# A nanobody against an EfeO-type cupredoxin-like domain

The target was an EfeO-type cupredoxin-like domain-containing protein from Intrasporangiaceae, possibly a single domain of the full protein.

Target sequence: MPAPATVDLAVGEQLTLVVTSDHDDELHLHGFDVEDKLKAGVPTTVTVTGKDPGIYEVETHEPPLRLLKIAVR

Starting nanobody: QVQLQESGGGLVQAGGSLRLSCAASGTSIKIHNTGWYRQAPGKERELVAGIYRSGEIEYADSVKGRFTISRDNAKNTVYLQMNSLKPEDTAVYYCAVIIIERGVIIPIDLYWGQGTQVTVSS

Predicted starting complex, target first:
Amino acid sequence: MPAPATVDLAVGEQLTLVVTSDHDDELHLHGFDVEDKLKAGVPTTVTVTGKDPGIYEVETHEPPLRLLKIAVR
Amino acid sequence: QVQLQESGGGLVQAGGSLRLSCAASGTSIKIHNTGWYRQAPGKERELVAGIYRSGEIEYADSVKGRFTISRDNAKNTVYLQMNSLKPEDTAVYYCAVIIIERGVIIPIDLYWGQGTQVTVSS
Repeated sequence: MPAPATVDLAVGEQLTLVVTSDHDDELHLHGFDVEDKLKAGVPTTVTVTGKDPGIYEVETHEPPLRLLKIAVR
Repeated sequence: QVQLQESGGGLVQAGGSLRLSCAASGTSIKIHNTGWYRQAPGKERELVAGIYRSGEIEYADSVKGRFTISRDNAKNTVYLQMNSLKPEDTAVYYCAVIIIERGVIIPIDLYWGQGTQVTVSS
């Protein structure tokens, strides 16, 4: 299966995502302990800092959508 | 404002075919991830077929070999050709566009169509 786009994030660097959906949903950033509800039409801002090297998925849950990957180096 | 309009659903007998269309406005679909998703009663909405902005295509295992996703960039439209339909394919089918912009702050916008009903009778 093709992979989503990958965003590089250095250890100690911050990454900010602003996620807006036209449906109620739930956003999950694996490896960053982030699970935020998305309210239809309302931007949700998430800022994370690179800590442990690895590749982590960013996805929604309702439905499951793979949005992008974060590669922490 | 991005808007998505699905069409082409309906009632069809098992073994039949349908072609779904998703006309987009407010953005060009060729530069975004786009796809078809479906939701059967009592189930979670699931990916059926997607086209990534890279041009790579993904299918759910359950539809591989029977469904074909395509797009017509001039018409800003995504299609799902559904052949050899089974009762298990009965669902509301949704078009989606996922917009991700590069930057210091990464905006991610998810847009869904209103859905089109596909009913496959045995």

The site comprised the target's N-terminal segment, the strand and loop from Leu15 to His23, and the stretch from Pro63 to Leu68. The nanobody's CDR3 paired with that strand through backbone hydrogen bonds, while CDR2 met the N-terminus. Residues are numbered sequentially along each chain, without an antibody numbering scheme. All structures and binding outcomes here came from computation, not measurement.

## The base of CDR3 and the CDR2 contacts

The first trial put serine in place of the binder's Leu110, and predicted binding was greatly reduced. Leucine had packed against the target's Ser21 and Leu67, while its backbone bonded to Thr20 and Asp22. With serine, no reliable complex emerged, suggesting that this end of the paired strand needed a hydrophobic anchor.

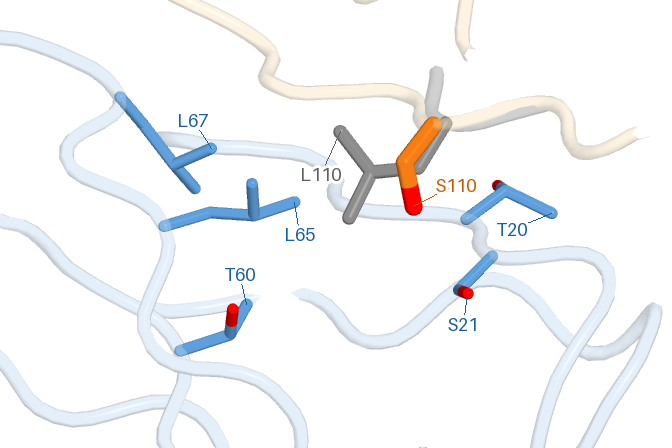
Serine (orange) in place of Leu110 (gray), overlaid on the earlier pose, with target Thr20, Ser21, Leu65 and Leu67 in blue. In every panel, a dashed line is a polar contact in that particular model; the discussion ignores those that don't recur across predictions.

Lysine in place of Glu58, together with valine in place of Ile106, left predicted affinity about the same. Lysine still touched target Pro2 but gave up Met1 and the salt bridge to Arg66. Valine kept the backbone bonds to Thr16 and Val18 and the contact with Leu17, losing Val7 and Leu15. The lost contacts appeared dispensable, but the starting design stayed the best so far.

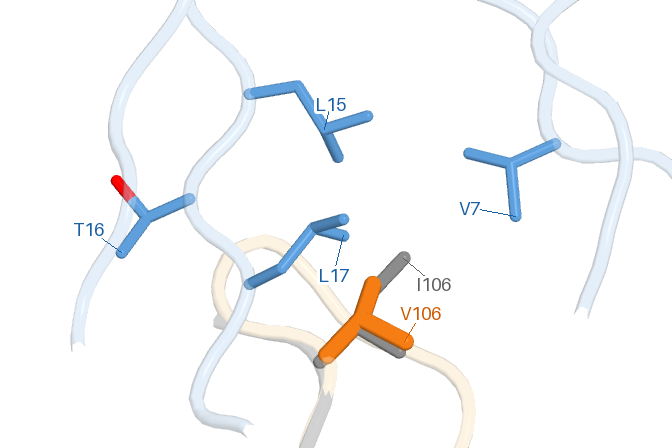
Valine in place of Ile106, near target Val7, Leu15, Thr16 and Leu17.

With leucine in place of Glu58 and aspartate in place of Tyr111, the design ranked far lower. No dependable pose remained to inspect. Tyr111 had only grazed target Asp22, and an aspartate there might have repelled it, but either mutation could have been responsible.

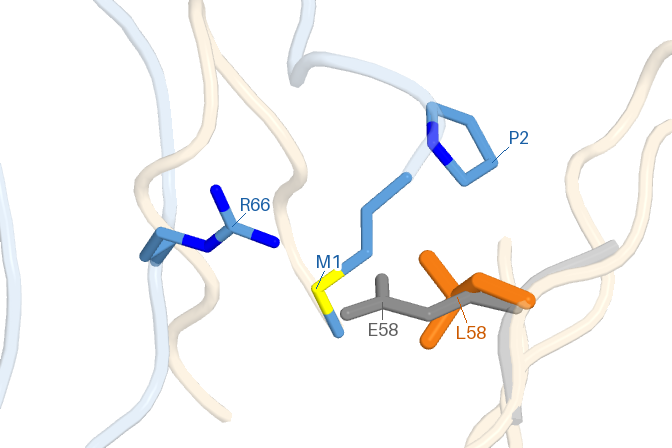
Leucine in place of Glu58, overlaid on the earlier pose, near target Met1, Pro2 and Arg66.

## Along the paired strand

Phenylalanine in place of Ile106 lowered predicted affinity. The ring kept isoleucine's contacts with target Val7, Leu15 and Leu17, and the backbone pairing held. Nearby, the binder's Ile105 gained contact with Val18, while its Ile108 lost Leu68. The larger side chain may have shifted the strand's fit.

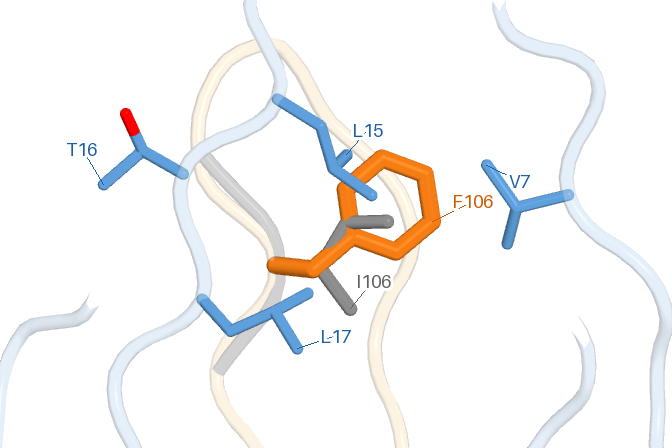
Phenylalanine in place of Ile106, beside target Val7, Leu15 and Leu17.

Predicted binding was essentially unchanged by tryptophan in place of Tyr111. The broader ring rested against target Asp22, which tyrosine had only brushed. This added contact brought no evident benefit, and tyrosine stayed.

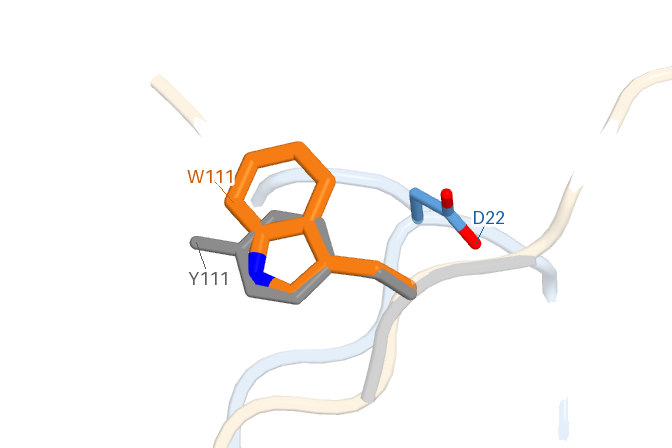
Tryptophan in place of Tyr111, beside target Asp22.

The next trial combined tyrosine in place of Ile57 with threonine in place of Ile106, and the predicted effect was negative. Position 57 lost its faint contact with target Pro2. Threonine, like valine earlier, kept the backbone bonds and Leu17 but lost Val7 and Leu15. Since the two are similar in shape, a hydroxyl in hydrophobic surroundings was a plausible cause, although Tyr57 could not be excluded.

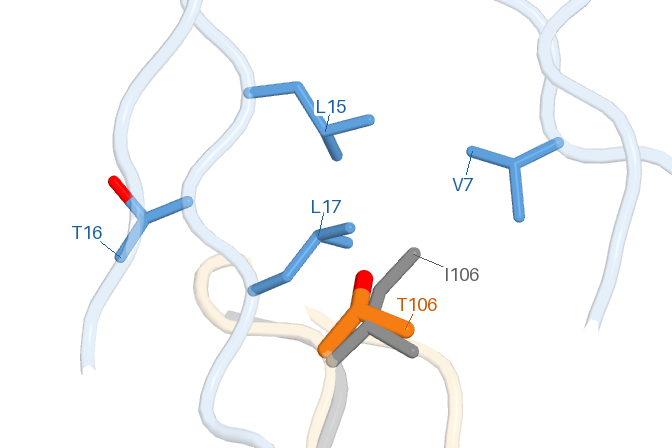
Threonine in place of Ile106, near target Val7, Leu15 and Leu17.

Arginine in place of Pro107 made the nanobody more likely to bind, by the model, and this became the best design so far. Both side chains merely skimmed target Val18. The binder's Ile105 gained contact with Val18, but it had also done so in lower-ranking variants, so the contacts explained little. Removing proline, whose ring restricts the backbone, may have eased strand pairing.

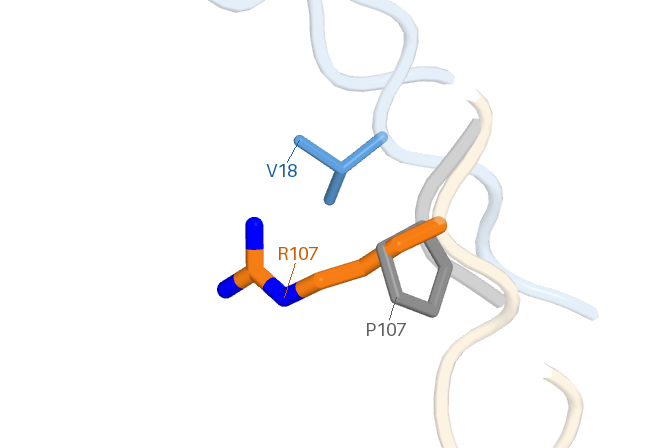
Arginine in place of Pro107, beside target Val18.

## The flanks and tip of CDR3

On the Arg107 background, glycine in place of Leu110 reduced predicted binding. The backbone bonds to target Thr20 and Asp22 survived, and the binder's Asp109 gained a hydrogen bond to Thr20. Leucine's packing, here against Ser21 and Leu65, disappeared. As with serine, the missing hydrophobic side chain was the likely cost.

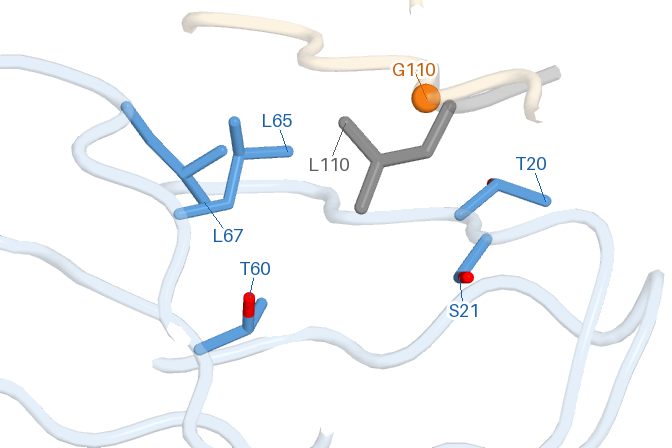
Glycine in place of Leu110, near target Thr20, Ser21, Leu65 and Leu67.

A design with leucine in place of Arg102 and asparagine in place of Arg107 ranked about level and was not kept. Arg102's hydrogen bond to the backbone of target Thr6 gave way to a glancing contact with Val7. Asn107 stayed at the margin of Val18. Neither arginine seemed essential.

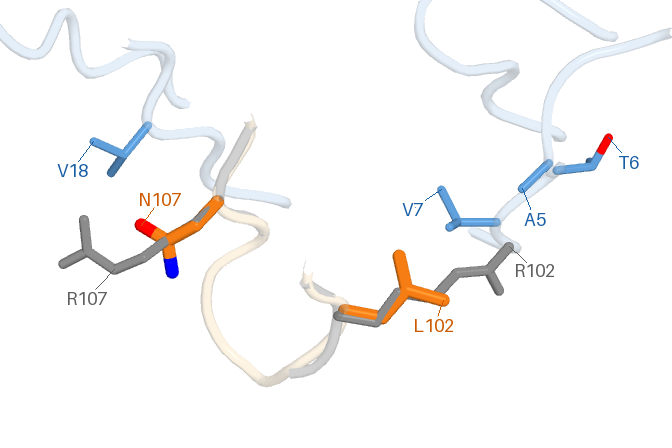
Leucine in place of Arg102 and asparagine in place of Arg107, with target Thr6, Val7 and Val18.

Predicted affinity was lower with asparagine in place of Ile98 and alanine in place of Asp109. Ile98 had lain against target Leu65 and Leu67, whereas asparagine hydrogen-bonded to the Leu67 backbone. Position 109 hardly touched Thr20 in either form, and the binder's Glu58 lost its salt bridge. A polar bond was probably a poor exchange for covering the leucines, though the mutations were not tested separately.

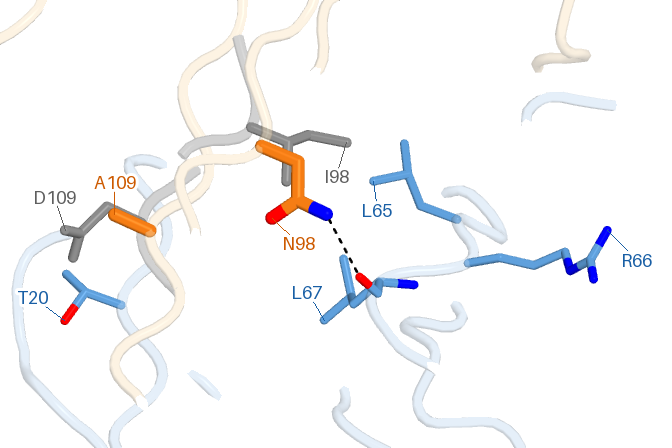
Asparagine in place of Ile98 and alanine in place of Asp109, with target Thr20, Leu65 and Leu67.

## CDR2 and position 107

Serine in place of Glu56 had a neutral predicted effect and was not retained. Both residues packed against target Pro2, and the binder's Arg102 picked up contact with Val7. Position 56 apparently needed neither glutamate's length nor its charge.

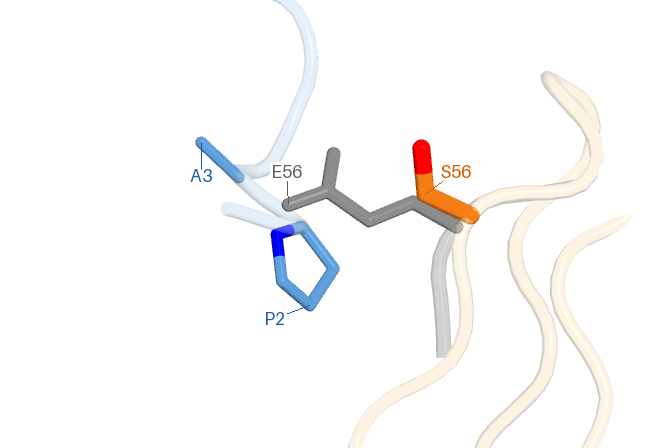
Serine in place of Glu56, near target Pro2 and Ala3.

Phenylalanine in place of Tyr52 also left the ranking about where it was. Tyrosine had touched target Ala3 and hydrogen-bonded to Arg66. Phenylalanine lost that bond but lay against both Pro2 and Ala3. The hydroxyl looked optional, though tyrosine remained.

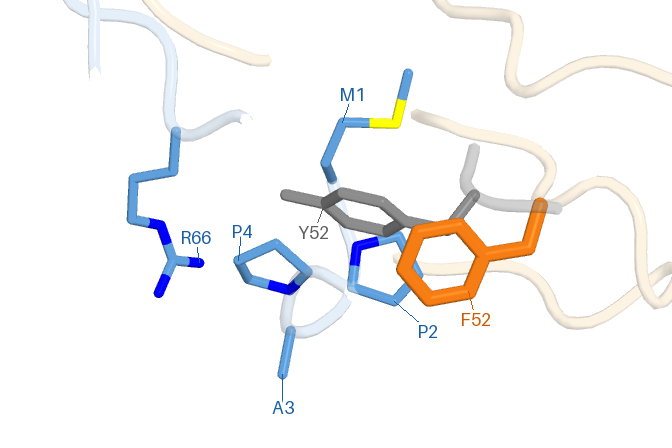
Phenylalanine in place of Tyr52, near target Pro2, Ala3 and Arg66.

When serine in place of Glu56 was paired with glutamate in place of Arg107, predicted binding was again about unchanged. Ser56 kept target Pro2, and Glu107 only brushed Val18. Since Ser56 alone had been neutral, position 107 seemed indifferent even to charge reversal.

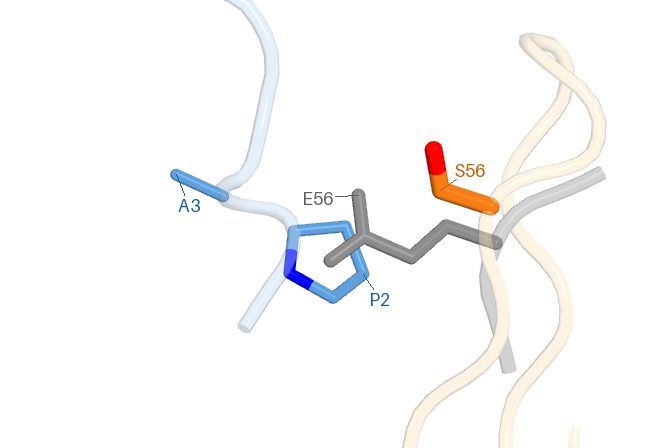
Serine in place of Glu56, with target Pro2 and Ala3.

With lysine in place of Arg107, the nanobody was about as likely to bind, by the model. Lysine also grazed target Val18, while the binder's Ile98 lost contact with Leu65. Arginine was retained, but the tolerance of such different residues suggested that its benefit had come from displacing proline.

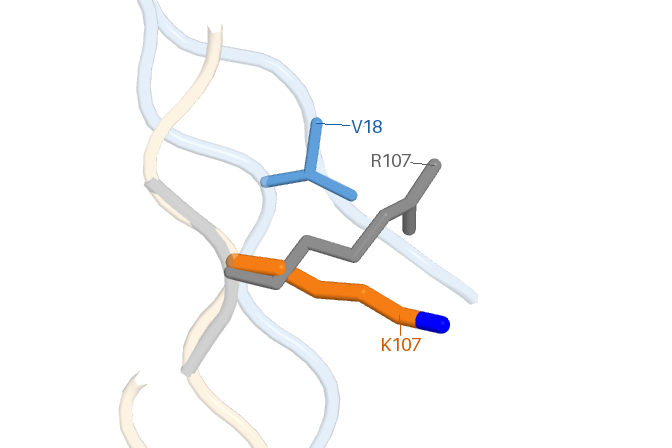
Lysine in place of Arg107, beside target Val18.

## CDR1 and the middle of the paired strand

Tyrosine in place of Asn33 and tyrosine in place of Asp109 together improved predicted binding, and both were carried forward. Position 33 had no lasting target contact before or after. Tyr109 packed against target Thr20, which aspartate had scarcely reached. A ring covering threonine's methyl group could explain the gain, but an indirect contribution from Tyr33 remained possible.

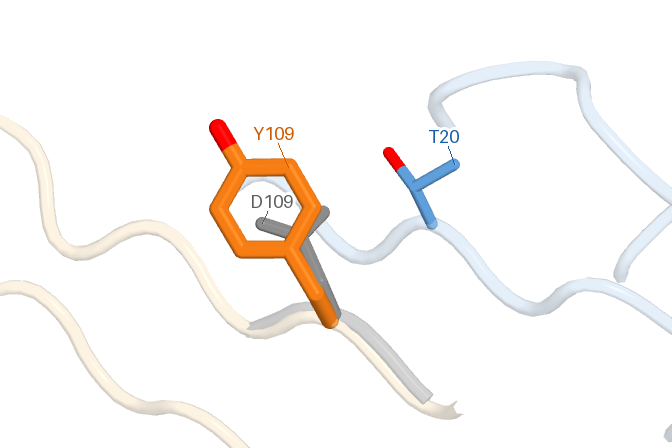
Tyrosine in place of Asp109, beside target Thr20.

Valine in place of Ile108 raised predicted affinity relative to that design and was kept. It preserved the backbone bonds to target Val18 and Thr20 and the packing against Val19 and Leu67, but no longer reached Leu68. In the binder, Ile106 lost Leu15 and Leu110 lost Leu67, while His32 gained packing against Ala5 and a hydrogen bond to its backbone. The shorter side chain may have let the nanobody settle differently, bringing CDR1 within reach.

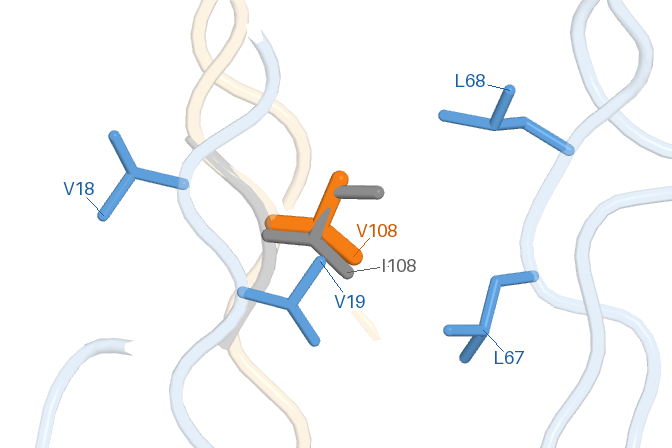
Valine in place of Ile108, with target Val18, Val19, Leu67 and Leu68.

## The whole interface

The best design overall carried Tyr33, Arg107, Val108 and Tyr109. It ranked far higher than the starting nanobody, and its interface was modelled with confidence.

Final nanobody: QVQLQESGGGLVQAGGSLRLSCAASGTSIKIHYTGWYRQAPGKERELVAGIYRSGEIEYADSVKGRFTISRDNAKNTVYLQMNSLKPEDTAVYYCAVIIIERGVIIRVYLYWGQGTQVTVSS

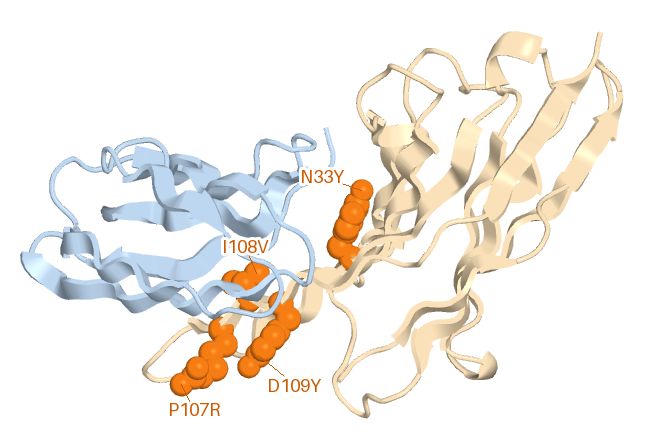
The final complex, with the target pale blue, the binder pale orange and side chains that differ from the start as orange spheres.

The predictions favored a CDR3 strand paired with target Thr16 to Asp22 through the backbone of binder positions 106, 108 and 110. These positions suited aliphatic side chains: isoleucine or valine at 106, valine at 108 and leucine at 110. Binder Ile98, Tyr37 and Trp112 covered the neighboring patch formed by target Pro63, Leu65 and Leu67, although the two aromatic residues were never varied. Tyrosine at 109, against target Thr20, was favored in combination with Tyr33. Position 107 accepted varied polar residues, and CDR2 tolerated losing its polar bonds to target Arg66.

The predictions argued against serine or glycine at 110, phenylalanine at 106 and proline at 107. On the weaker evidence of paired mutations, they also disfavored polar residues at 98 and 106, and the combination of Leu58 with Asp111.